A leucine on a β-strand, approached by all three CDRs of a nanobody, marked the binding site on this Staphylococcus HeH/LEM domain-containing protein. All structures and binding effects described here were predicted, and however plausible, none was measured.

Target (possibly a single domain): MSEYIAKANILFDGAVYFTGETLHLTDADASRIKRYIEPINKKTKQPQPQPTKVDYNELTTSELKKLVEERNLDVVATGKNGSPIKADYVKALEQSDE

Starting nanobody: QVQLVESGGGLVQAGGSLRLACIASGRLDDFYLLAWFRQAPGKEREFVAAILVKDDTTYYGESVKGRFTISRDNAKNTVYLQMNRLKPEDTAVYFCAAEESRYYDLVVLEEMDFWGQGTQVTVSS

In silico complex, binder last:
Amino acid sequence: MSEYIAKANILFDGAVYFTGETLHLTDADASRIKRYIEPINKKTKQPQPQPTKVDYNELTTSELKKLVEERNLDVVATGKNGSPIKADYVKALEQSDE
Amino acid sequence: QVQLVESGGGLVQAGGSLRLACIASGRLDDFYLLAWFRQAPGKEREFVAAILVKDDTTYYGESVKGRFTISRDNAKNTVYLQMNRLKPEDTAVYFCAAEESRYYDLVVLEEMDFWGQGTQVTVSS
């Protein structure tokens, strides 16, 4: 799931998200209402993020991989066949923020 | 061919109350969501209230919360909007809206499937 800003009033999973509020959607759901949402992490280029307790576990693996590449971080793969998993990306990012 | 017909609009003094009704041509239990919107002249349509058919969970826009109540009567295929402590700012055309049953729990409220023609509410000071 990814994070989006509502550009309209959206009922999702038993809750209403008013314009300007954030909601978490799968890629399939986001595609259905693409005109009424805006992705959060694509709106600006990169402000050097904060280091204020970012929860990387809420990001998708694709978003994490992009951050790792932008920061030139090394990722230690623990997945099958030497493939990195989401937790490997999260660990690298958390270590870089120390 | 769902038809929604609003009624109960009119002129009312500030501080007063008014109850709008919306009669559906089909059974209310065949919908996923029922809602009220309003539009004042020169403004965009504003969400007012909604009710989920399956469990009667209600939602309200911030400007009407605590003053307006959405409800329904299945025997009459009717959705109501009770409007209390009315203000001149509540002056608008009020629209009933309905969303047909879906297998996804995802609705853009401004783009619901069916809309009524509207009923005028005018609140004088």

Numbering was sequential along each chain. CDR3 paired backbone to backbone with the target's Asn9–Asp13 segment and reached the helix bearing target Asp29, Arg32 and Ile33. Each round placed substitutions in the incumbent, the best nanobody so far, and was judged against it.

## Round 1: Leu109Ile

Leu109, in CDR3, shared a backbone hydrogen bond with target Asn9 and lay against Asn9 and Val16. Leu109Ile was disfavored by the calculation. Isoleucine kept these contacts and added target Leu11, so the contacts did not explain the loss; branching near the backbone may have fitted less comfortably.

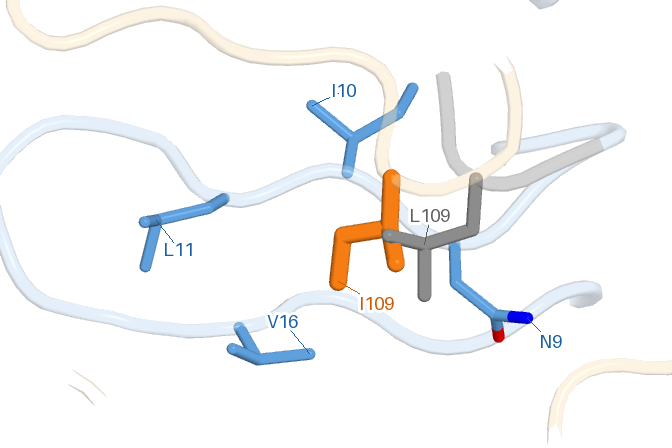
Leu109Ile near target Asn9, Leu11 and Val16, with the old side chain gray, the new one orange and target residues blue. These views use one predicted model apiece and draw its polar contacts as dashes; the discussion ignores those that don't recur across predictions.

## Round 2: Val108Ile, Leu109Ile

Leu109Ile was repeated with Val108Ile, at a CDR3 valine resting on target Ile33 and Tyr36. The pair was computed to be strongly unfavorable, and no reliable complex emerged. The loss exceeded that of Leu109Ile alone, suggesting little room for an extra carbon at 108, at least beside Ile109.

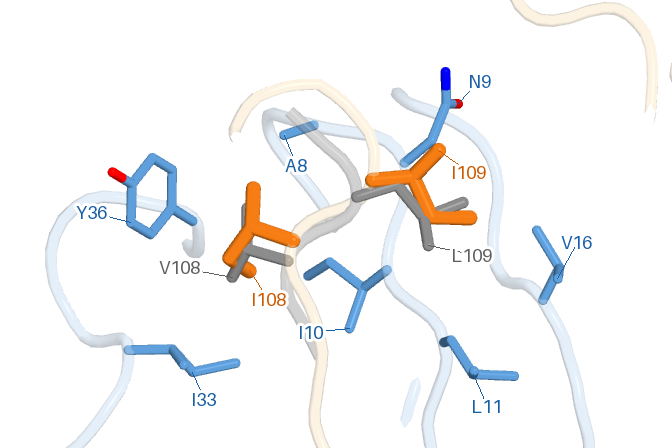
Val108Ile and Leu109Ile with target Asn9, Val16, Ile33 and Tyr36.

## Round 3: Glu110His

Glu110, in CDR3, lay against target Asn9 and hydrogen-bonded to both its side chain and backbone. The Glu110His variant was expected to be a weaker binder. Its placement was uncertain, but an imidazole probably could not reproduce the bonding of a flexible carboxylate.

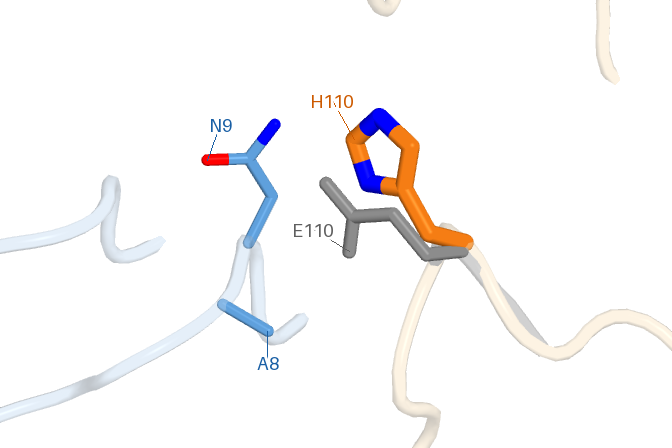
Glu110His beside target Ala8 and Asn9.

## Round 4: Asp105Arg, Val108Ile, Glu110Val

Asp105Arg replaced a CDR3 residue that bonded backbone to backbone with target Asp13, despite their like charges. Val108Ile and Glu110Val altered the contacts with target Ile33, Tyr36 and Asn9. The calculation strongly disfavored the set and gave no dependable pose. Any benefit from reversing the charge may have been outweighed by crowding at 108 and the loss of side-chain hydrogen bonding at 110.

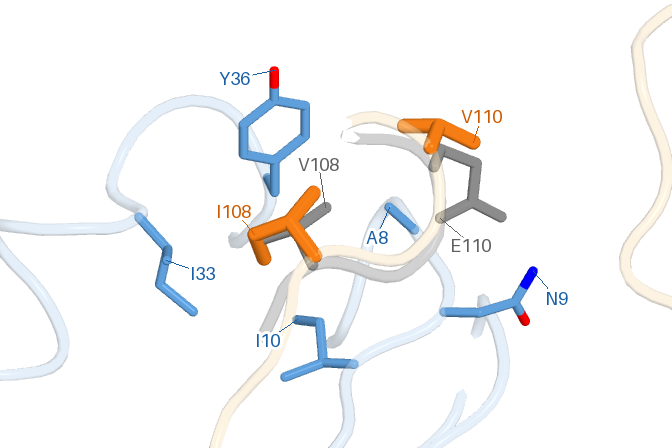
Val108Ile and Glu110Val, laid onto the earlier pose, near target Asn9, Ile33 and Tyr36.

## Round 5: Tyr104Glu, Asp105Lys, Leu106His

Within CDR3, Tyr104 touched and hydrogen-bonded to target Arg32, Asp105 adjoined target Asp13, and Leu106 nestled among target Phe12, Asp29 and Ile33. With Tyr104Glu, Asp105Lys and Leu106His, a much weaker binder was expected. The complex could not be modelled confidently. Although the new charges looked complementary, polar histidine in a largely hydrophobic recess may have cost more.

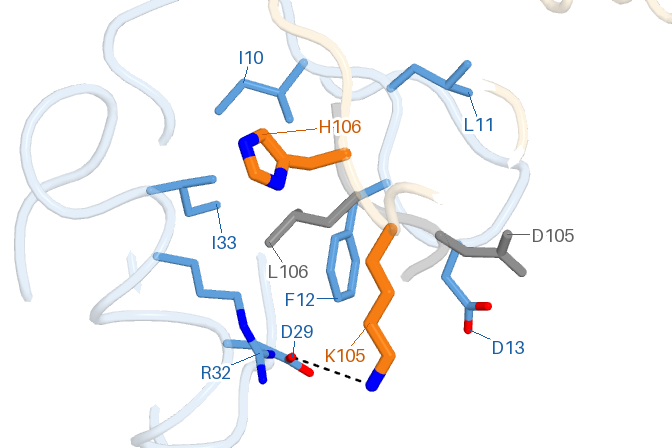
Leu106His and Asp105Lys near target Phe12, Asp13, Asp29 and Ile33.

## Round 6: Leu52Tyr, Tyr59Ile, Leu106Phe

In CDR2, Leu52 only grazed target Leu11, whereas Tyr59 covered target Leu11, Gly14, Ala15 and Val16 and hydrogen-bonded to the Gly14 backbone. Leu52Tyr and Tyr59Ile were combined with Leu106Phe, in the recess beside target Phe12. The result was computed to be highly unfavorable, with no trustworthy pose. Losing the ring and hydroxyl at 59, or overfilling the recess, could have been responsible.

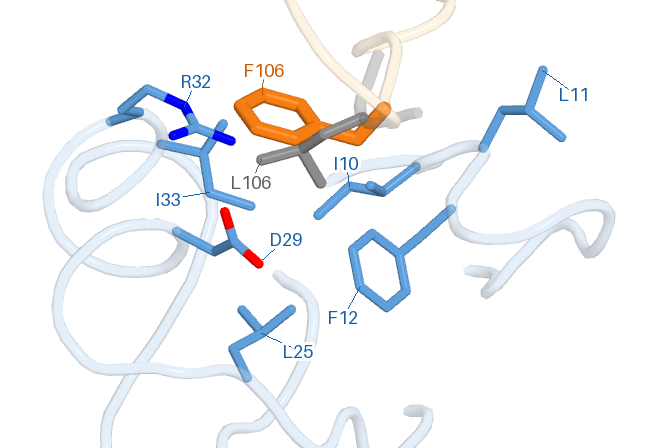
Leu106Phe among target Phe12, Leu25, Asp29 and Ile33.

## Round 7: Tyr59Arg, Glu111Asp

Tyr59Arg removed the ring spanning target Leu11 and Gly14–Val16, while Glu111Asp shortened a CDR3 acid that touched and hydrogen-bonded to target Tyr36. Together they were disfavored by the calculation. Asp111 kept the Tyr36 contacts and gained a salt bridge to target Arg35, but Arg59 reached only Val16. The lost tyrosine contacts were the likelier cause.

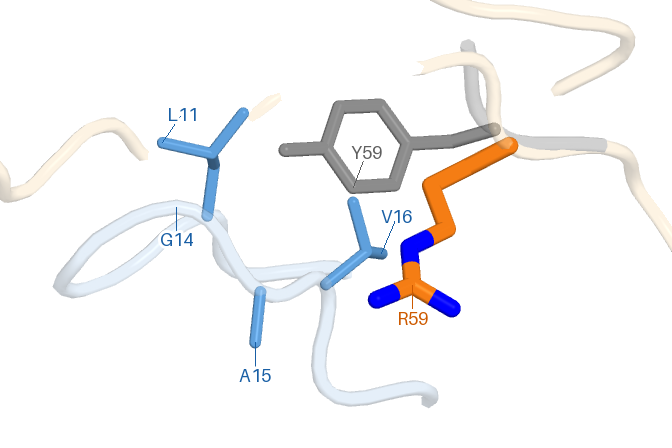
Tyr59Arg with target Leu11, Gly14, Ala15 and Val16.

## Round 8: Glu110Ser, Glu111Phe

Glu110Ser and Glu111Phe replaced the acids bonded to target Asn9 and Tyr36, respectively. This variant was expected to be a far weaker binder and could not be placed with confidence. Serine was probably too short to stand in for glutamate, and phenylalanine lacked a hydrogen-bonding group.

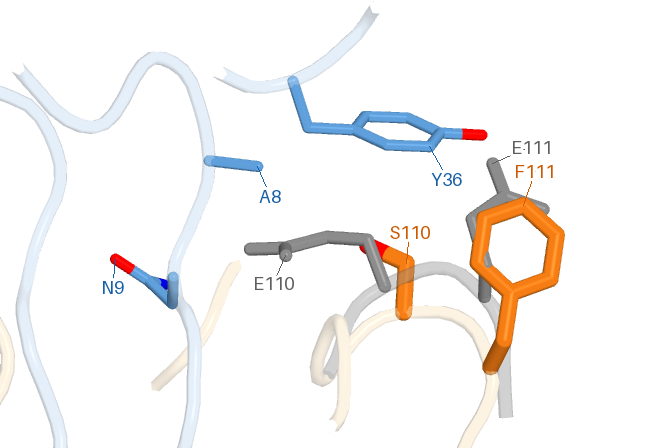
Glu110Ser and Glu111Phe near target Ala8, Asn9 and Tyr36.

## Round 9: Val107Leu, Glu111Asp

Val107, in CDR3, met target Leu11 through a backbone hydrogen bond. Val107Leu was paired with Glu111Asp, beside target Tyr36. The calculation favored the combination, which became the incumbent. Leu107 kept the backbone bond, and Asp111 still hydrogen-bonded to Tyr36 but no longer packed against it. These contacts offered no clear explanation for the gain.

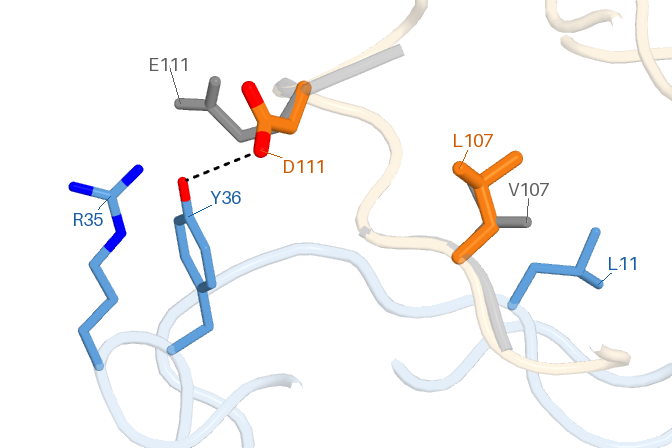
Val107Leu and Glu111Asp with target Leu11, Arg35 and Tyr36.

## Round 10: Asp105Asn, Leu106Val, Asp113Ala

Asp105Asn neutralized the acid next to target Asp13, Leu106Val trimmed the side chain among target Phe12, Asp29 and Ile33, and Asp113Ala changed a CDR3 residue without lasting target contact. The set was computed to be favorable and was carried forward. Asn105 gave up the Asp13 backbone bond and settled against Phe12, Val106 retained the leucine's partners, and Leu107 now packed against target Leu11. Relief of charge repulsion was a plausible contributor, although no substitution was tested alone.

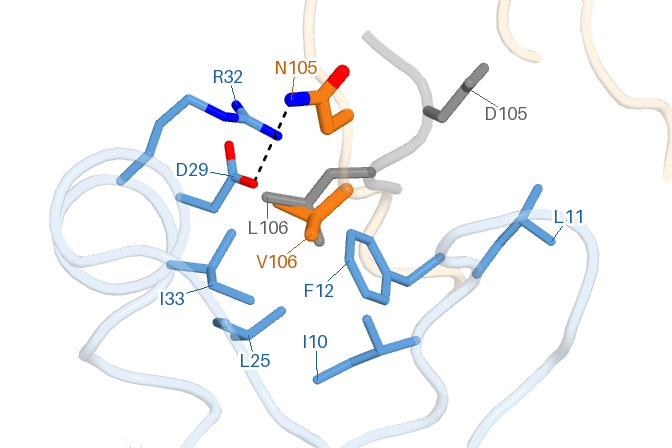
Leu106Val and Asp105Asn near target Phe12, Asp29, Arg32 and Ile33.

## Round 11: Tyr59His, Tyr104Leu, Leu107Arg

Tyr59His changed the ring over target Leu11 and Gly14–Val16, Tyr104Leu the ring on target Arg32, and Leu107Arg a side chain on Leu11. A much weaker binder was expected. His59 touched only Ala15 and Val16, without the hydrogen bond; Leu104 still met Arg32; and Arg107 kept only its backbone bond. Binder Leu52 gained contact with Leu11 and Gly14, but Glu110 and Asp111 lost packing against target Ala8 and Tyr36. Poorer hydrophobic cover of Leu11 probably contributed.

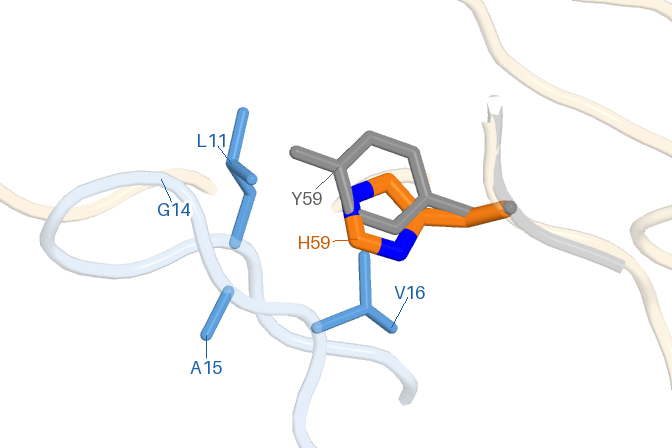
Tyr59His with target Leu11, Gly14, Ala15 and Val16.

## Round 12: Asp111Glu

In the incumbent, Asp111 both touched and hydrogen-bonded to target Tyr36. Restoring the original residue through Asp111Glu was computed to be unfavorable. Glutamate made the same contacts, but binder Tyr59 lost its packing against target Leu11 and Gly14. This isolated a preference for the shorter acid, perhaps because the longer one shifted the nanobody's seating.

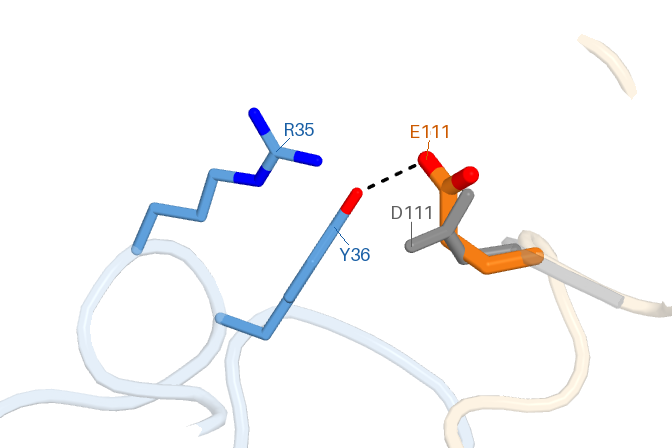
Asp111Glu beside target Arg35 and Tyr36.

## Round 13: Leu33Lys, Tyr59Lys

Binder Leu33, in CDR1, and Tyr59 both rested on target Leu11, with Tyr59 extending across Gly14–Val16. Leu33Lys with Tyr59Lys was heavily disfavored by the calculation, leaving no credible pose. Burying charged amines against this nonpolar surface was probably costly.

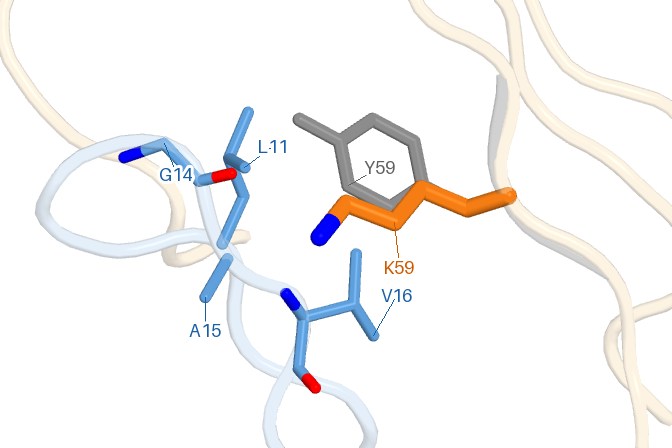
Tyr59Lys, laid onto the earlier pose, near target Leu11, Gly14, Ala15 and Val16.

## Round 14: Lys54Arg

Lys54, in CDR2, had no persistent contact with the target. Lys54Arg was computed to be essentially neutral and was not retained. Arginine also stayed clear, as might be expected of a charge-preserving exchange outside the interface.

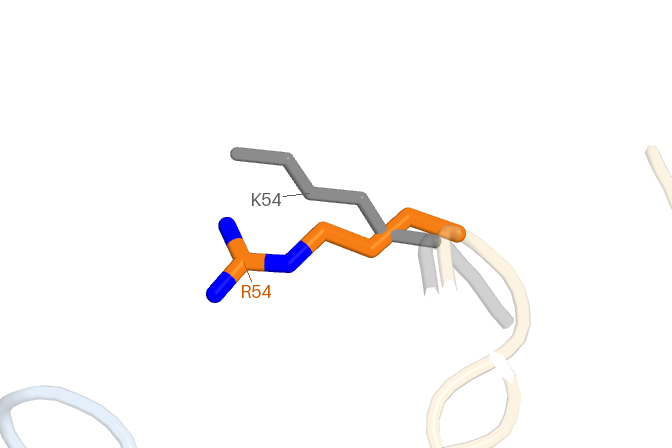
Lys54Arg, with no target residue near enough to be drawn.

## Round 15: Leu33Val

Leu33Val shortened the CDR1 side chain lying on target Leu11. The variant was expected to be a stronger binder and became the incumbent. Val33 still touched Leu11, binder Leu52 joined it there, and framework Phe47 reached target Asn9. Binder Tyr59 exchanged its packing on target Leu11 and Gly14 for Phe18. The smaller residue apparently let its neighbors settle differently against the target.

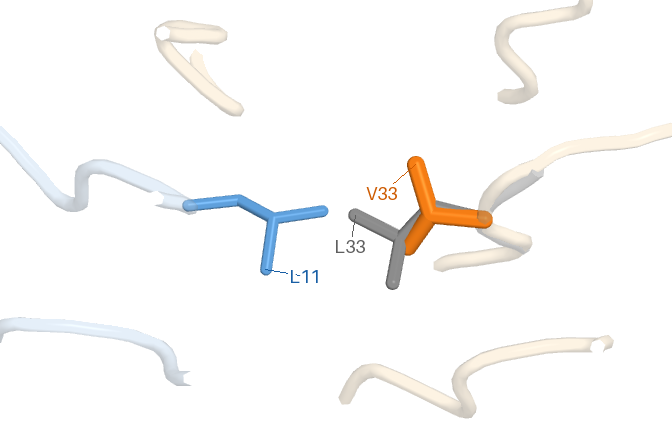
Leu33Val beside target Leu11, with the old binder laid onto the new pose.

## Round 16: Tyr103Pro, Asp111Glu

Tyr103, in CDR3, made no steady target contact, while Asp111 now combined its contacts to target Tyr36 with a salt bridge to target Arg35. The calculation disfavored Tyr103Pro with Asp111Glu. Pro103 remained unengaged, Glu111 held Tyr36 but lost the salt bridge, and binder Asn105 lost packing against target Asp29. This agreed with the earlier preference for aspartate, though proline may also have constrained the loop.

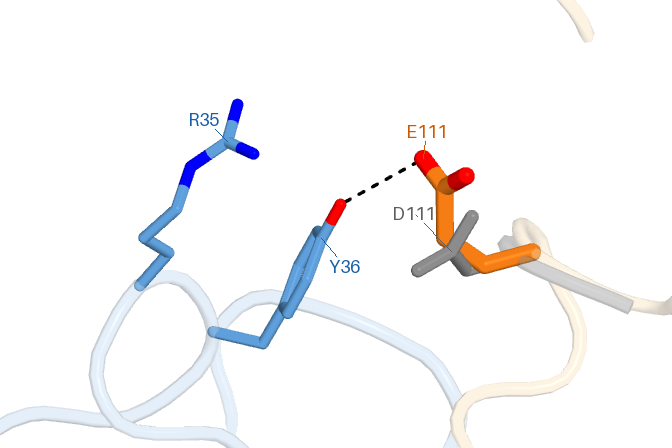
Asp111Glu with target Arg35 and Tyr36.

## Round 17: Val108Met, Leu109Ile, Glu110Thr

Val108 lay on target Ile33 and Tyr36, Leu109 on target Asn9 and Val16, and Glu110 on target Ala8 and Asn9, hydrogen-bonding to the latter. Val108Met, Leu109Ile and Glu110Thr were together computed to be strongly unfavorable. No reliable pose was obtained. The set plausibly compounded earlier liabilities: extra bulk at 108, isoleucine at 109 and loss of the carboxylate at 110.

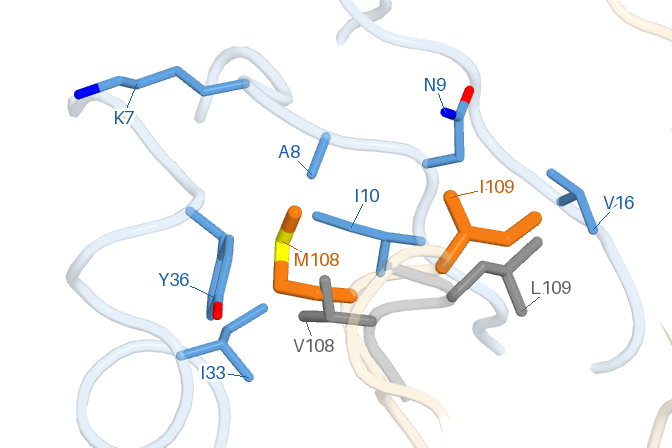
Val108Met and Leu109Ile, laid onto the earlier pose, near target Asn9, Val16, Ile33 and Tyr36.

## The resulting design

The best design was that of round 15, carrying Leu33Val, Asp105Asn, Leu106Val, Val107Leu, Glu111Asp and Asp113Ala. It was expected to be a far stronger binder than the starting nanobody, and its interface was modelled with confidence.

Final nanobody: QVQLVESGGGLVQAGGSLRLACIASGRLDDFYVLAWFRQAPGKEREFVAAILVKDDTTYYGESVKGRFTISRDNAKNTVYLQMNRLKPEDTAVYFCAAEESRYYNVLVLEDMAFWGQGTQVTVSS

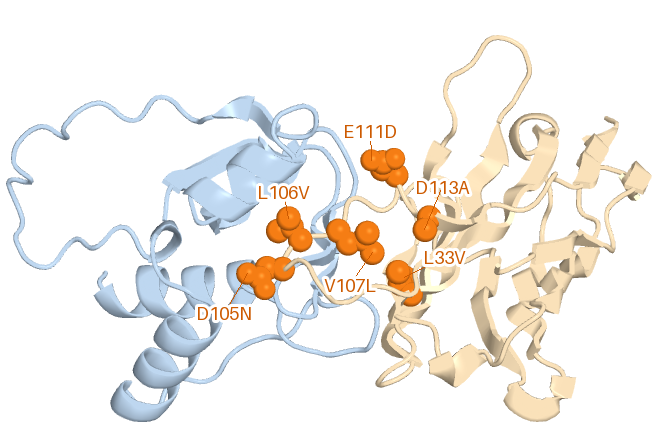
The final complex, with the target pale blue, the binder pale orange and side chains differing from the start as orange spheres.

## What the predictions favored

The predictions favored a CDR3 paired with the target backbone, through Leu107 to target Leu11 and Leu109 to target Asn9. Leu11 suited an uncharged, hydrophobic surround of binder Tyr32, Val33, Leu52 and Leu107, with valine preferred to leucine at 33. Binder Tyr59 covered target Ala15, Val16 and Phe18 and hydrogen-bonded to the Val16 backbone; every variant replacing it was disfavored, though each carried other substitutions.

Toward the helix, the favored design used compact hydrophobic residues: Val106 against target Phe12, Asp29 and Ile33, and Val108 against Ile33 and Tyr36. Binder Tyr104 lay on target Arg32, and neutral Asn105 hydrogen-bonded to target Asp29. Acids of particular lengths were preferred further along the loop, with Glu110 for target Asn9 and Asp111 for target Arg35 and Tyr36.

The calculations argued against isoleucine at 109, histidine at 110 and glutamate at 111. Less directly, from combined substitutions, they discouraged positive charge around target Leu11, bulkier side chains at binder positions 106 and 108, and an acid beside target Asp13.